# Side-chain swaps in a nanobody directed at a phosphorelay intermediate protein

The target is a phosphorelay intermediate protein from Dikarya, with the sequence: MTTLESLPEDVIDIEVFGQLLEMDEEDEREFSQSLVWNYFEQAESTFASMDTALAEKNLQELSTLGHFLKGSSAAVGVIKVRDSCEAMQHYGKQFDADADSPIDEETALSKLTQRLSSVKEEYREAEKVLRTFFGA

The starting binder, a nanobody numbered sequentially along its chain, is: DVQLQASGGGSVQAGGSLRLSCVASQNIIDFMAMGWYRQVPGSQRERVALILFFFTNYAGSVEGRFTISRDNAKNSIYLQMNNLKPEDSAVYYCRAYSGRSYWGQGTQVTVSS

A model of the two together, with the target as the first chain:
């Protein structure tokens, strides 16, 4: 039996995710599980759209997609994906938030390429944790 | 102190449509989730539809027939109910969640065969 406290706190925001679980009916996780599965579908669709936007060098679309997935990840409590998408949102605006500085288009595309690869790995980590939590 | 006012219920023949409305006393962007539940006398309340940010969730028995929507400017959510069946007859309740649950007064939906 997987408990809320057994979730890795650097991957899942326990406070946020716990609020989703409180919306479940007594002794059932049907609602929270369906929301998380919807998140999986949205995330995977968004990554595919990001791949397309990156191939087209469409920084504006990458920023929009980053903002969208950041919000979805925050709502479920998927910390690393939320943070990576926030960075990608700024790279798409040609800004490096960590360095607190603007960056040119070539640098933005390079950072987006690297970050898109790493966020997919972060997503797979979170996906595995959450599937294990729901026993699926 | 949060107040939810549900309306739009009524009587309709099977196959018909109804649209429920729920108006909140505060900005609905402040709620984590809002949704519709229904209850037949003698049974537990069951979730019909829920909206949370970009996510929607429907009970299997209503999927494809009911649509939940949100209008932030009117502080309202709606439930469009199409192709209604007698088993959809129930009192429908609006719910909002923000650290705790808030429930509206029910609105009766009656579907005749």
């Amino acid at each position: 039996m997987t408990t809320l406290e057994s979730l890795p706190e650097d991957v899942i925001d326990i406070e946020v995710f716990g609020q989703l679980l409180e919306m479940d009916e007594e002794d059932e996780r049907e609602f929270s599980q369906s929301l998380v599965w919807n998140y999986f579908e949205q995330a995977e669709s968004t990554f595919a759209s990001m791949d397309t936007a990156l191939a087209e060098k469409n920084l504006q679309e990458l920023s929009t997609l980053g903002h969208f997935l950041k919000g979805s990840s925050a709502a479920v409590g998927v910390i690393k994906v939320r943070d990576s998408c926030e960075a990608m949102q700024h790279y798409g605006k040609q800004f490096d938030a960590d360095a607190d500085s603007p960056i040119d288009e070539e640098t933005a595309l390079s950072k987006l390429t690297q970050r898109l690869s790493s966020v997919k790995e972060e997503y797979r980590e979170a996906e595995k944790v959450l599937r294990t939590f729901f026993g699926a | 102190d949060v107040q939810l006012q549900a309306s739009g219920g009524g009587s309709v023949q099977a196959g018909g449509s109804l649209r429920l409305s729920c108006v909140a006393s505060q900005n609905i962007i402040d709620f984590m989730a809002m949704g519709w539940y229904r209850q037949v006398p003698g049974s537990q309340r069951e979730r019909v539809a829920l909206i949370l940010f970009f996510f929607t969730n429907y009970a299997g028995s209503v999927e494809g027939r009911f649509t939940i929507s949100r209008d932030n400017a009117k502080n309202s959510i709606y439930l469009q109910m199409n192709n209604l069946k007698p088993e959809d007859s129930a009192v429908y309740y609006c719910r909002a969640y923000s650290g705790r649950s808030y429930w509206g007064q029910g609105t009766q939906v009656t579907v005749s065969s």

All structures and changes in binding described here come from computation, and none has been measured.

(1) Predicted affinity for the target after Phe54Trp, in the binder's CDR2 loop, is essentially unchanged. The starting design cannot be placed reliably on the target, and enlarging this aromatic ring leaves the placement uncertain, so there are no contacts to compare. The starting design remains the running best.

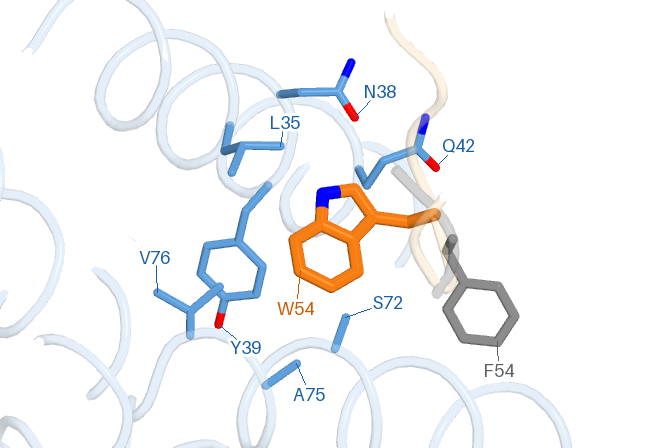
Phe54Trp near target Leu35, Asn38, Tyr39 and Gln42, with the old side chain in gray, the new one in orange and the target's residues in blue. In every panel, a dashed line is a polar contact in that particular model; the text follows the consensus of the predictions, so the two can differ.

(2) The swap Ala33Lys is made in CDR1, and the predicted outcome is a decline in binding. A methyl group gives way to a long, positively charged side chain. Either size or charge could be responsible, but neither design has a dependable pose from which to judge. Ala33 is retained.

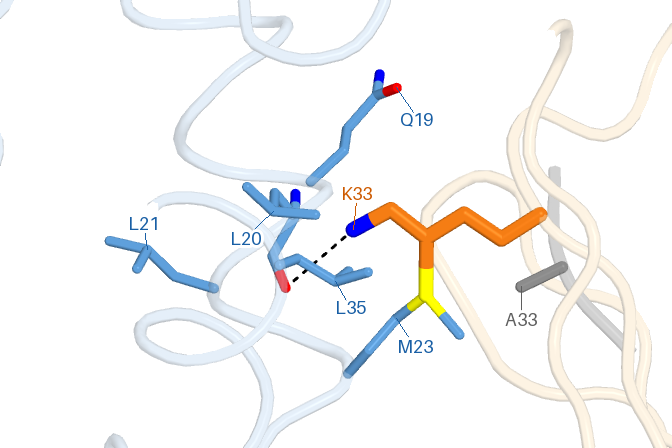
Ala33Lys, shown with target Gln19, Leu20, Leu21, Met23 and Leu35.

(3) Versus the running best, a mutant combining Leu52Ala and Phe54Leu in CDR2 with Tyr97Asn in CDR3 is predicted to bind worse. Each swap removes nonpolar surface, which may leave less to bury against the target. The binding mode is still unresolved, however, and the loss cannot be assigned to any single swap. None is kept.

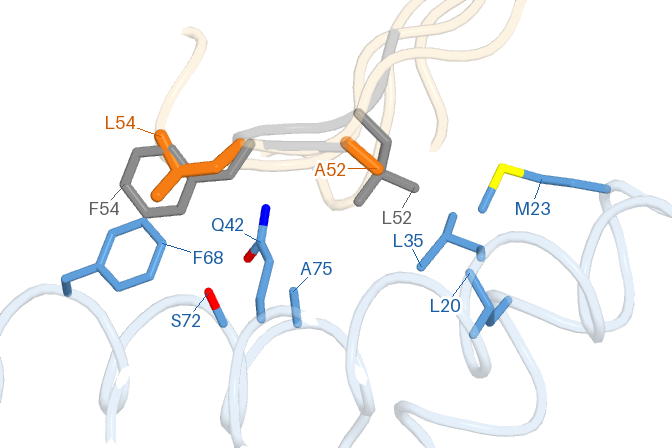
Phe54Leu and Leu52Ala, shown with target Leu20, Met23, Leu35, Gln42 and Phe68.

(4) Computed affinity after Leu52Arg, in CDR2, is reduced. As at position 33, a positive charge replaces an aliphatic group, which would be costly if the site were buried without a counter-charge. With no settled pose before or after, this is only conjecture. The swap is discarded.

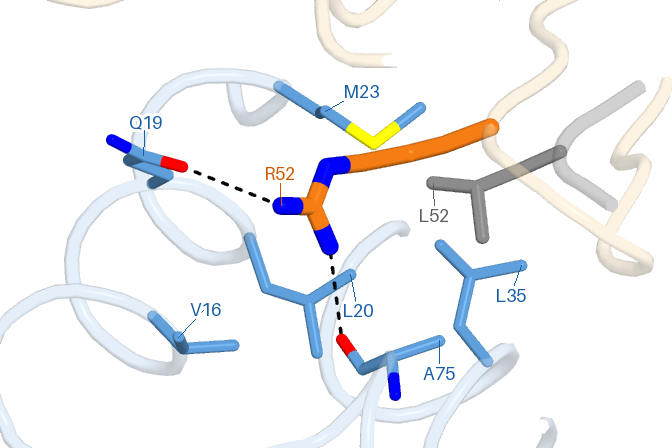
Leu52Arg, shown with target Val16, Gln19, Leu20, Met23 and Leu35.

(5) The binder receives Tyr97Gln in CDR3, with no appreciable change in predicted binding. The mutant can be placed on the target, unlike its parent, but the new amide side chain only grazes target Gln19 and Met23. Such marginal contact presumably contributes little, and the starting design stays as the running best.

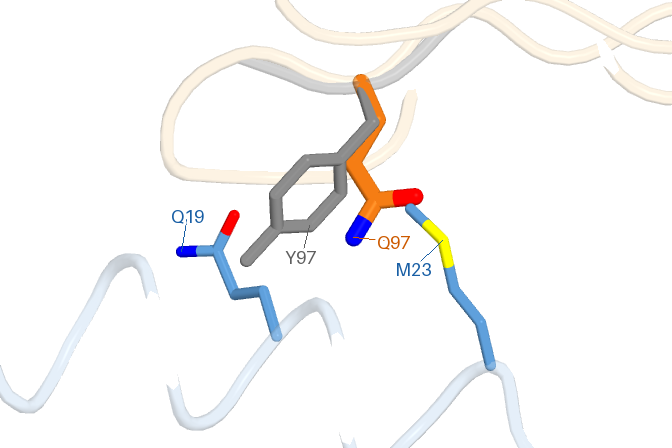
Tyr97Gln beside target Gln19 and Met23, with the old binder laid onto the new pose.

(6) Compared with the running best, the CDR2 mutant Phe55Leu is predicted to bind far better. An uncertain placement gives way to a well-defined one, in which Leu55 rests against target Leu35, Asn38, Tyr39 and Gln42, along one face of a helix. Leucine is still hydrophobic but is smaller and more adaptable than phenylalanine, so it plausibly fits a space that the rigid ring cannot. This mutant becomes the running best.

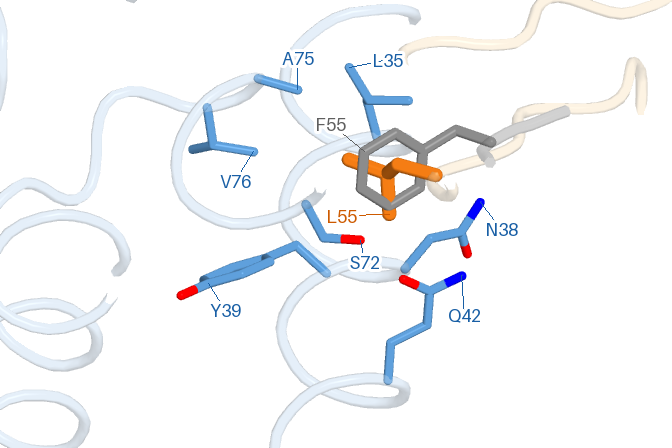
Phe55Leu, shown with target Leu35, Asn38, Tyr39, Gln42 and Ser72.

(7) Modelled affinity after Phe53Tyr, in CDR2, is about the same. Both rings lie against target Gly71 and Ala75, small helical residues that leave room for a flat aromatic group. The added hydroxyl forms no hydrogen bond with the target and appears to be merely tolerated. Phe53 stays.

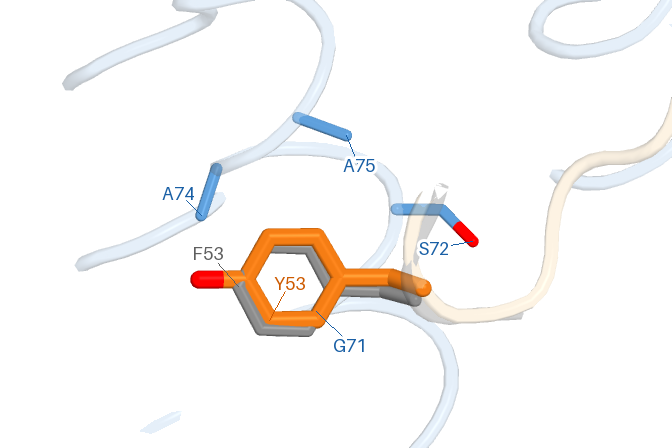
Phe53Tyr, shown with target Gly71, Ser72, Ala74 and Ala75.

(8) Phe53Tyr, Phe54Ala and Tyr97Met are introduced together, and predicted binding declines. Tyr53 contacts target Gly71 and Ser72 instead of Gly71 and Ala75. Ala54 keeps the backbone hydrogen bond to target Gln42 and the contact with Phe68, but does not reach His67. Met97 still meets target Met23 but lacks the tyrosine's hydrogen bond to Glu22, and binder Leu55 loses touch with target Leu35. Since Phe53Tyr alone is neutral, the other swaps are likelier causes, although their effects cannot be separated. The running best is unchanged.

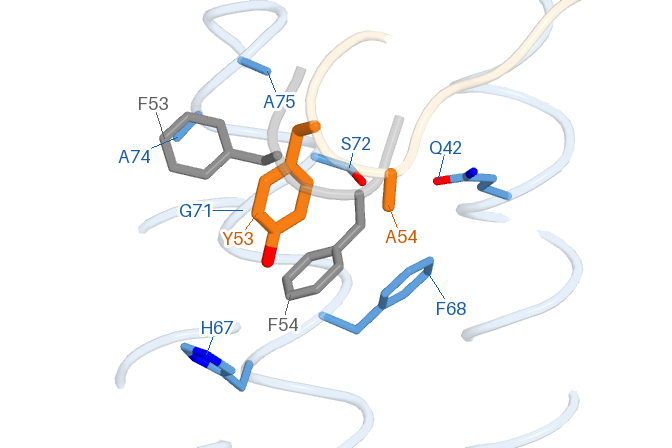
Phe54Ala and Phe53Tyr, shown with target Gln42, His67, Phe68, Gly71, Ser72 and Ala75.

(9) Against the running best, Leu55Val is predicted to bind far worse. Leucine at this CDR2 position engages target Leu35, Asn38, Tyr39 and Gln42, whereas the valine mutant has no reliable pose at all. Valine is shorter and branches next to the backbone, so it probably cannot reach the same surface. As phenylalanine also fares poorly here, shape seems to matter beyond hydrophobicity. Leu55 is retained.

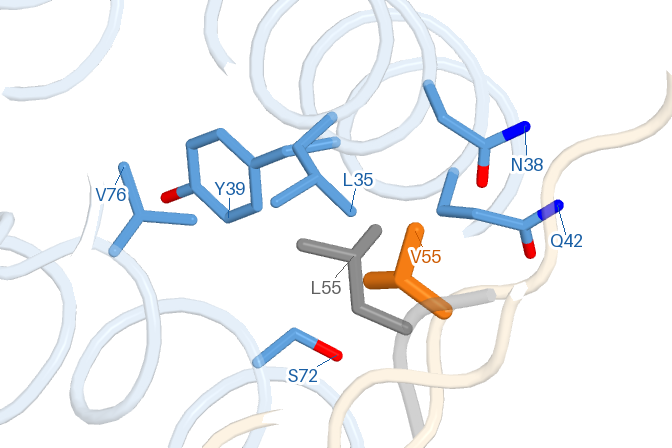
Leu55Val, shown with target Leu35, Asn38, Tyr39, Gln42 and Val76.

(10) Predicted affinity after Thr56Asn, in CDR2, is lower. Both residues make a backbone hydrogen bond to target Asn38, and the mutant even gains a salt bridge between the binder's framework Arg47 and target Glu30. The contacts therefore do not explain the decline. Thr56 is kept.

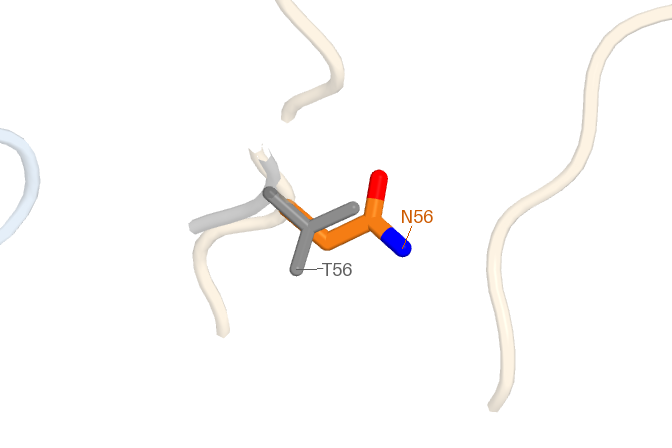
Thr56Asn, with no target residue close enough to be drawn.

(11) The swap Met32Phe is made in CDR1, and the computed outcome is an improvement in binding. Methionine touches target Gln19 and Leu20; phenylalanine keeps both and extends to Val16 and Met23, while binder Leu50 also comes against target Met23. A broad, rigid ring probably covers this largely nonpolar helix face better than a slender, flexible chain. Phe32 joins Leu55 in the running best.

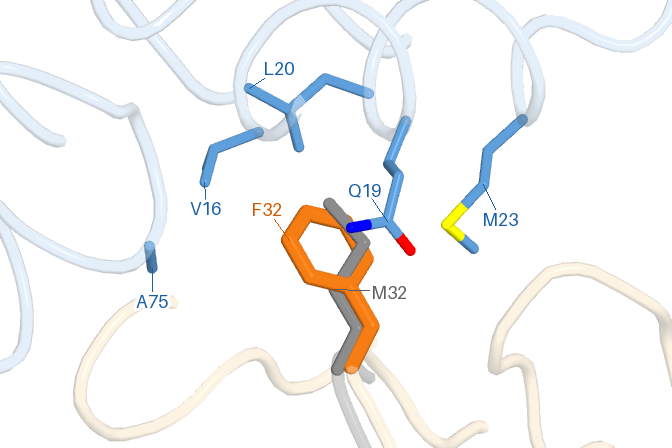
Met32Phe, shown with target Val16, Gln19, Leu20, Met23 and Ala75.

(12) Relative to the running best, the combination of Phe32Tyr, Leu52Tyr and Leu55His is expected to bind far worse. Beforehand, Phe32 covers target Val16, Gln19, Leu20 and Met23, Leu52 meets target Leu35, and Leu55 lies among target Leu35, Tyr39, Gln42 and Ser72. Afterwards, no trustworthy pose remains. Each swap brings a polar group into a position held by a nonpolar side chain. The earlier sensitivity of position 55 makes histidine a suspect, but its effect is not isolated. All three swaps are dropped.

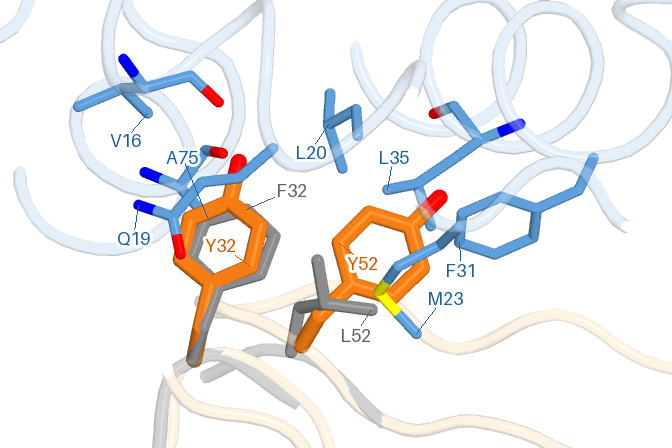
Phe32Tyr and Leu52Tyr near target Val16, Leu20, Met23, Phe31 and Leu35, with the mutant laid onto the earlier design's pose.

(13) Computed affinity after Phe53Tyr, now tested alongside Phe32, is effectively unchanged. Here phenylalanine contacts target Gly71, and tyrosine adds Ala75 without evident benefit. The position appears to accept either ring, and the running best keeps Phe53.

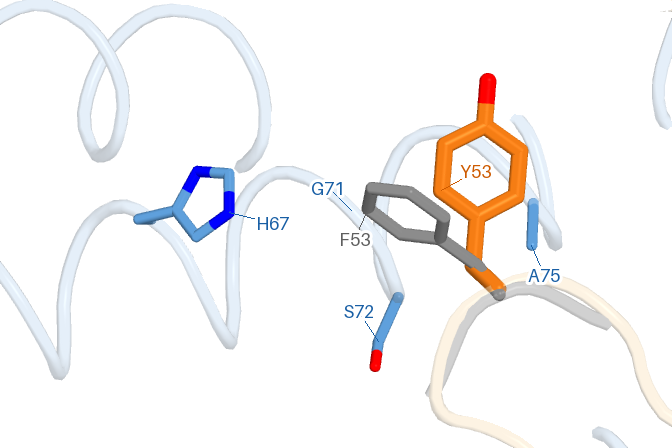
Phe53Tyr, shown with target His67, Gly71, Ser72 and Ala75.

(14) Phe54Trp is applied to the current running best, and the result is a fall in predicted binding. Tryptophan preserves the contacts with target His67 and Phe68, but the backbone hydrogen bond to Gln42 disappears. The bulkier ring may push the loop's main chain out of position. The same swap is neutral in the first mutant, perhaps because there is no defined interface to disturb. It is not adopted.

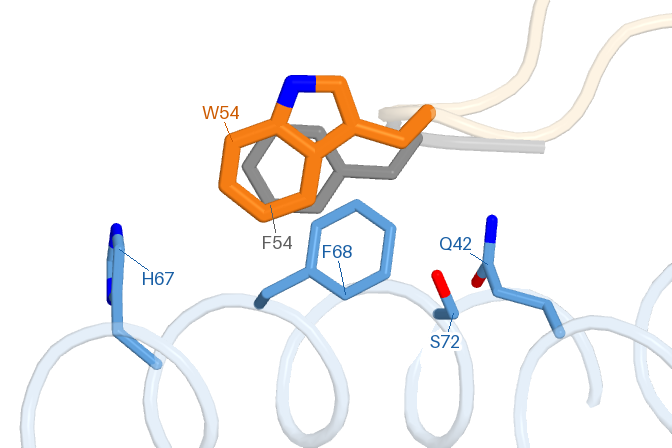
Phe54Trp, shown with target Gln42, His67, Phe68 and Ser72.

(15) Versus the running best, the CDR2 mutant carrying Leu52Val, Phe54Ala and Asn57Ala is predicted to bind better. Val52 keeps target Leu35 and adds Leu20. Ala54 gives up target His67 but retains Phe68 and the backbone hydrogen bond to Gln42. Ala57 stays against target Phe31 and trades a hydrogen bond to Ser34 for close contact with Ser34 and Leu35. Elsewhere, binder Arg47 gains a hydrogen bond to the backbone of target Met23 and settles against Asp24 and Glu25, while Phe32 loses target Met23 and Leu55 loses target Leu35 and Ser72. Smaller side chains may let the binder seat differently, although no single swap can be credited. All three pass into the running best.

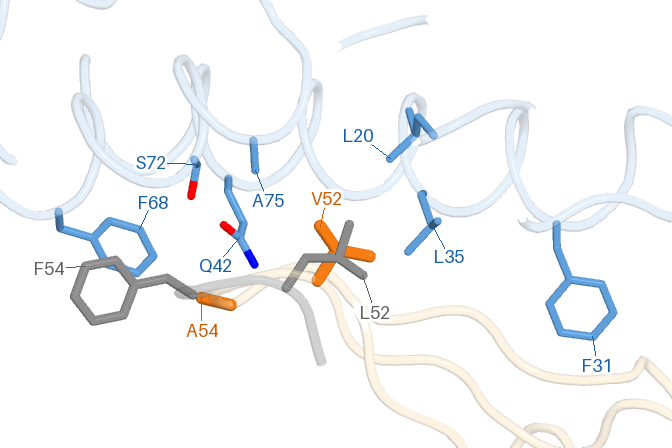
Phe54Ala and Leu52Val, shown with target Leu20, Phe31, Leu35, Gln42 and Phe68.

(16) Modelled affinity after Gly99Trp, in CDR3, is reduced. Glycine only brushes target Gln19, and tryptophan finds no lasting partner. Binder Phe32 and Val52 gain contact with target Met23, and binder Arg95 takes over from Arg47 in a salt bridge with target Glu25, while Tyr97 parts from target Glu22. These mixed changes offer no clear cause, though replacing a flexible glycine with an unused ring may strain the loop. Gly99 stays.

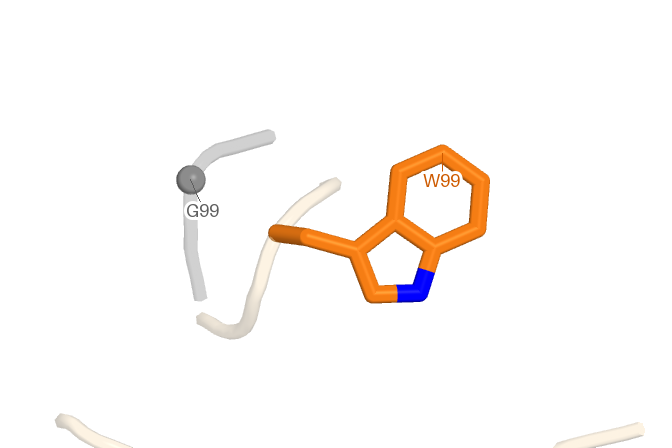
Gly99Trp, with no target residue near enough to be shown.

(17) The swap Phe32Glu is made in CDR1, and predicted binding declines steeply. The ring lies against target Gln19 and Leu20, whereas glutamate scarcely reaches Gln19. Binder Arg47 loses its salt bridge with target Glu25, and Tyr97 exchanges its packing against target Glu22 for a hydrogen bond. The likely costs are the loss of nonpolar burial and the arrival of a negative charge near an already acidic stretch of the target. Phe32 is retained.

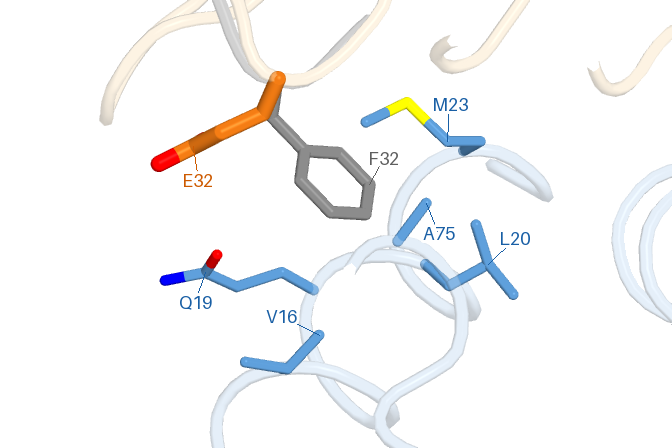
Phe32Glu, shown with target Val16, Gln19, Leu20, Met23 and Ala75.

The best design overall is mutant 15, which carries Met32Phe, Leu52Val, Phe54Ala, Phe55Leu and Asn57Ala. It has a confidently modelled interface and is predicted to bind far better than the starting nanobody. Its sequence is: DVQLQASGGGSVQAGGSLRLSCVASQNIIDFFAMGWYRQVPGSQRERVALIVFALTAYAGSVEGRFTISRDNAKNSIYLQMNNLKPEDSAVYYCRAYSGRSYWGQGTQVTVSS

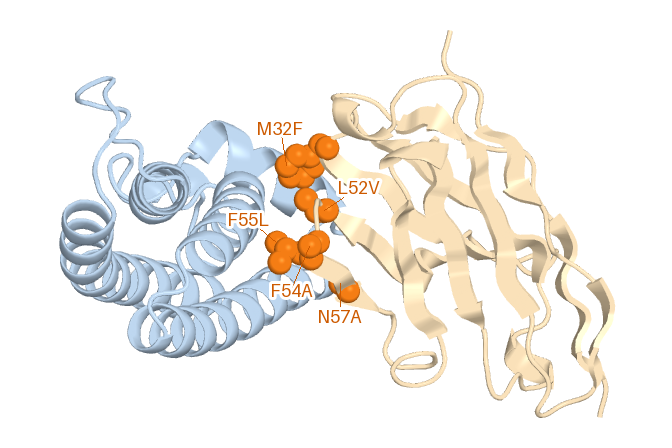
The whole final complex, with the target in pale blue, the binder in pale orange and the side chains that differ from the start as orange spheres.

Against this target, the predictions favor a mostly nonpolar binding surface centred on CDR2 and fitted closely to the target's helices. The clearest preferences are for leucine at binder position 55, against target Asn38 and Tyr39, and phenylalanine at position 32, against target Gln19 and Leu20. The compact Val52, Ala54 and Ala57 are favored as a set, with backbone hydrogen bonds running from positions 54 and 56 to target Gln42 and Asn38, respectively. Position 53 accepts phenylalanine or tyrosine over target Gly71. Binder Ala33, Leu50 and Tyr97 gather around target Met23, and Arg47 complements the target's acidic loop at Asp24 and Glu25, although positions 47 and 50 are never varied.

The predictions most strongly disfavor valine or phenylalanine at position 55, glutamate at position 32, and polar rings introduced together at 32, 52 and 55. They also weigh against tryptophan at 54 or 99 and asparagine at 56 and, on weaker evidence from designs without a settled pose, against positive charge at 33 or 52.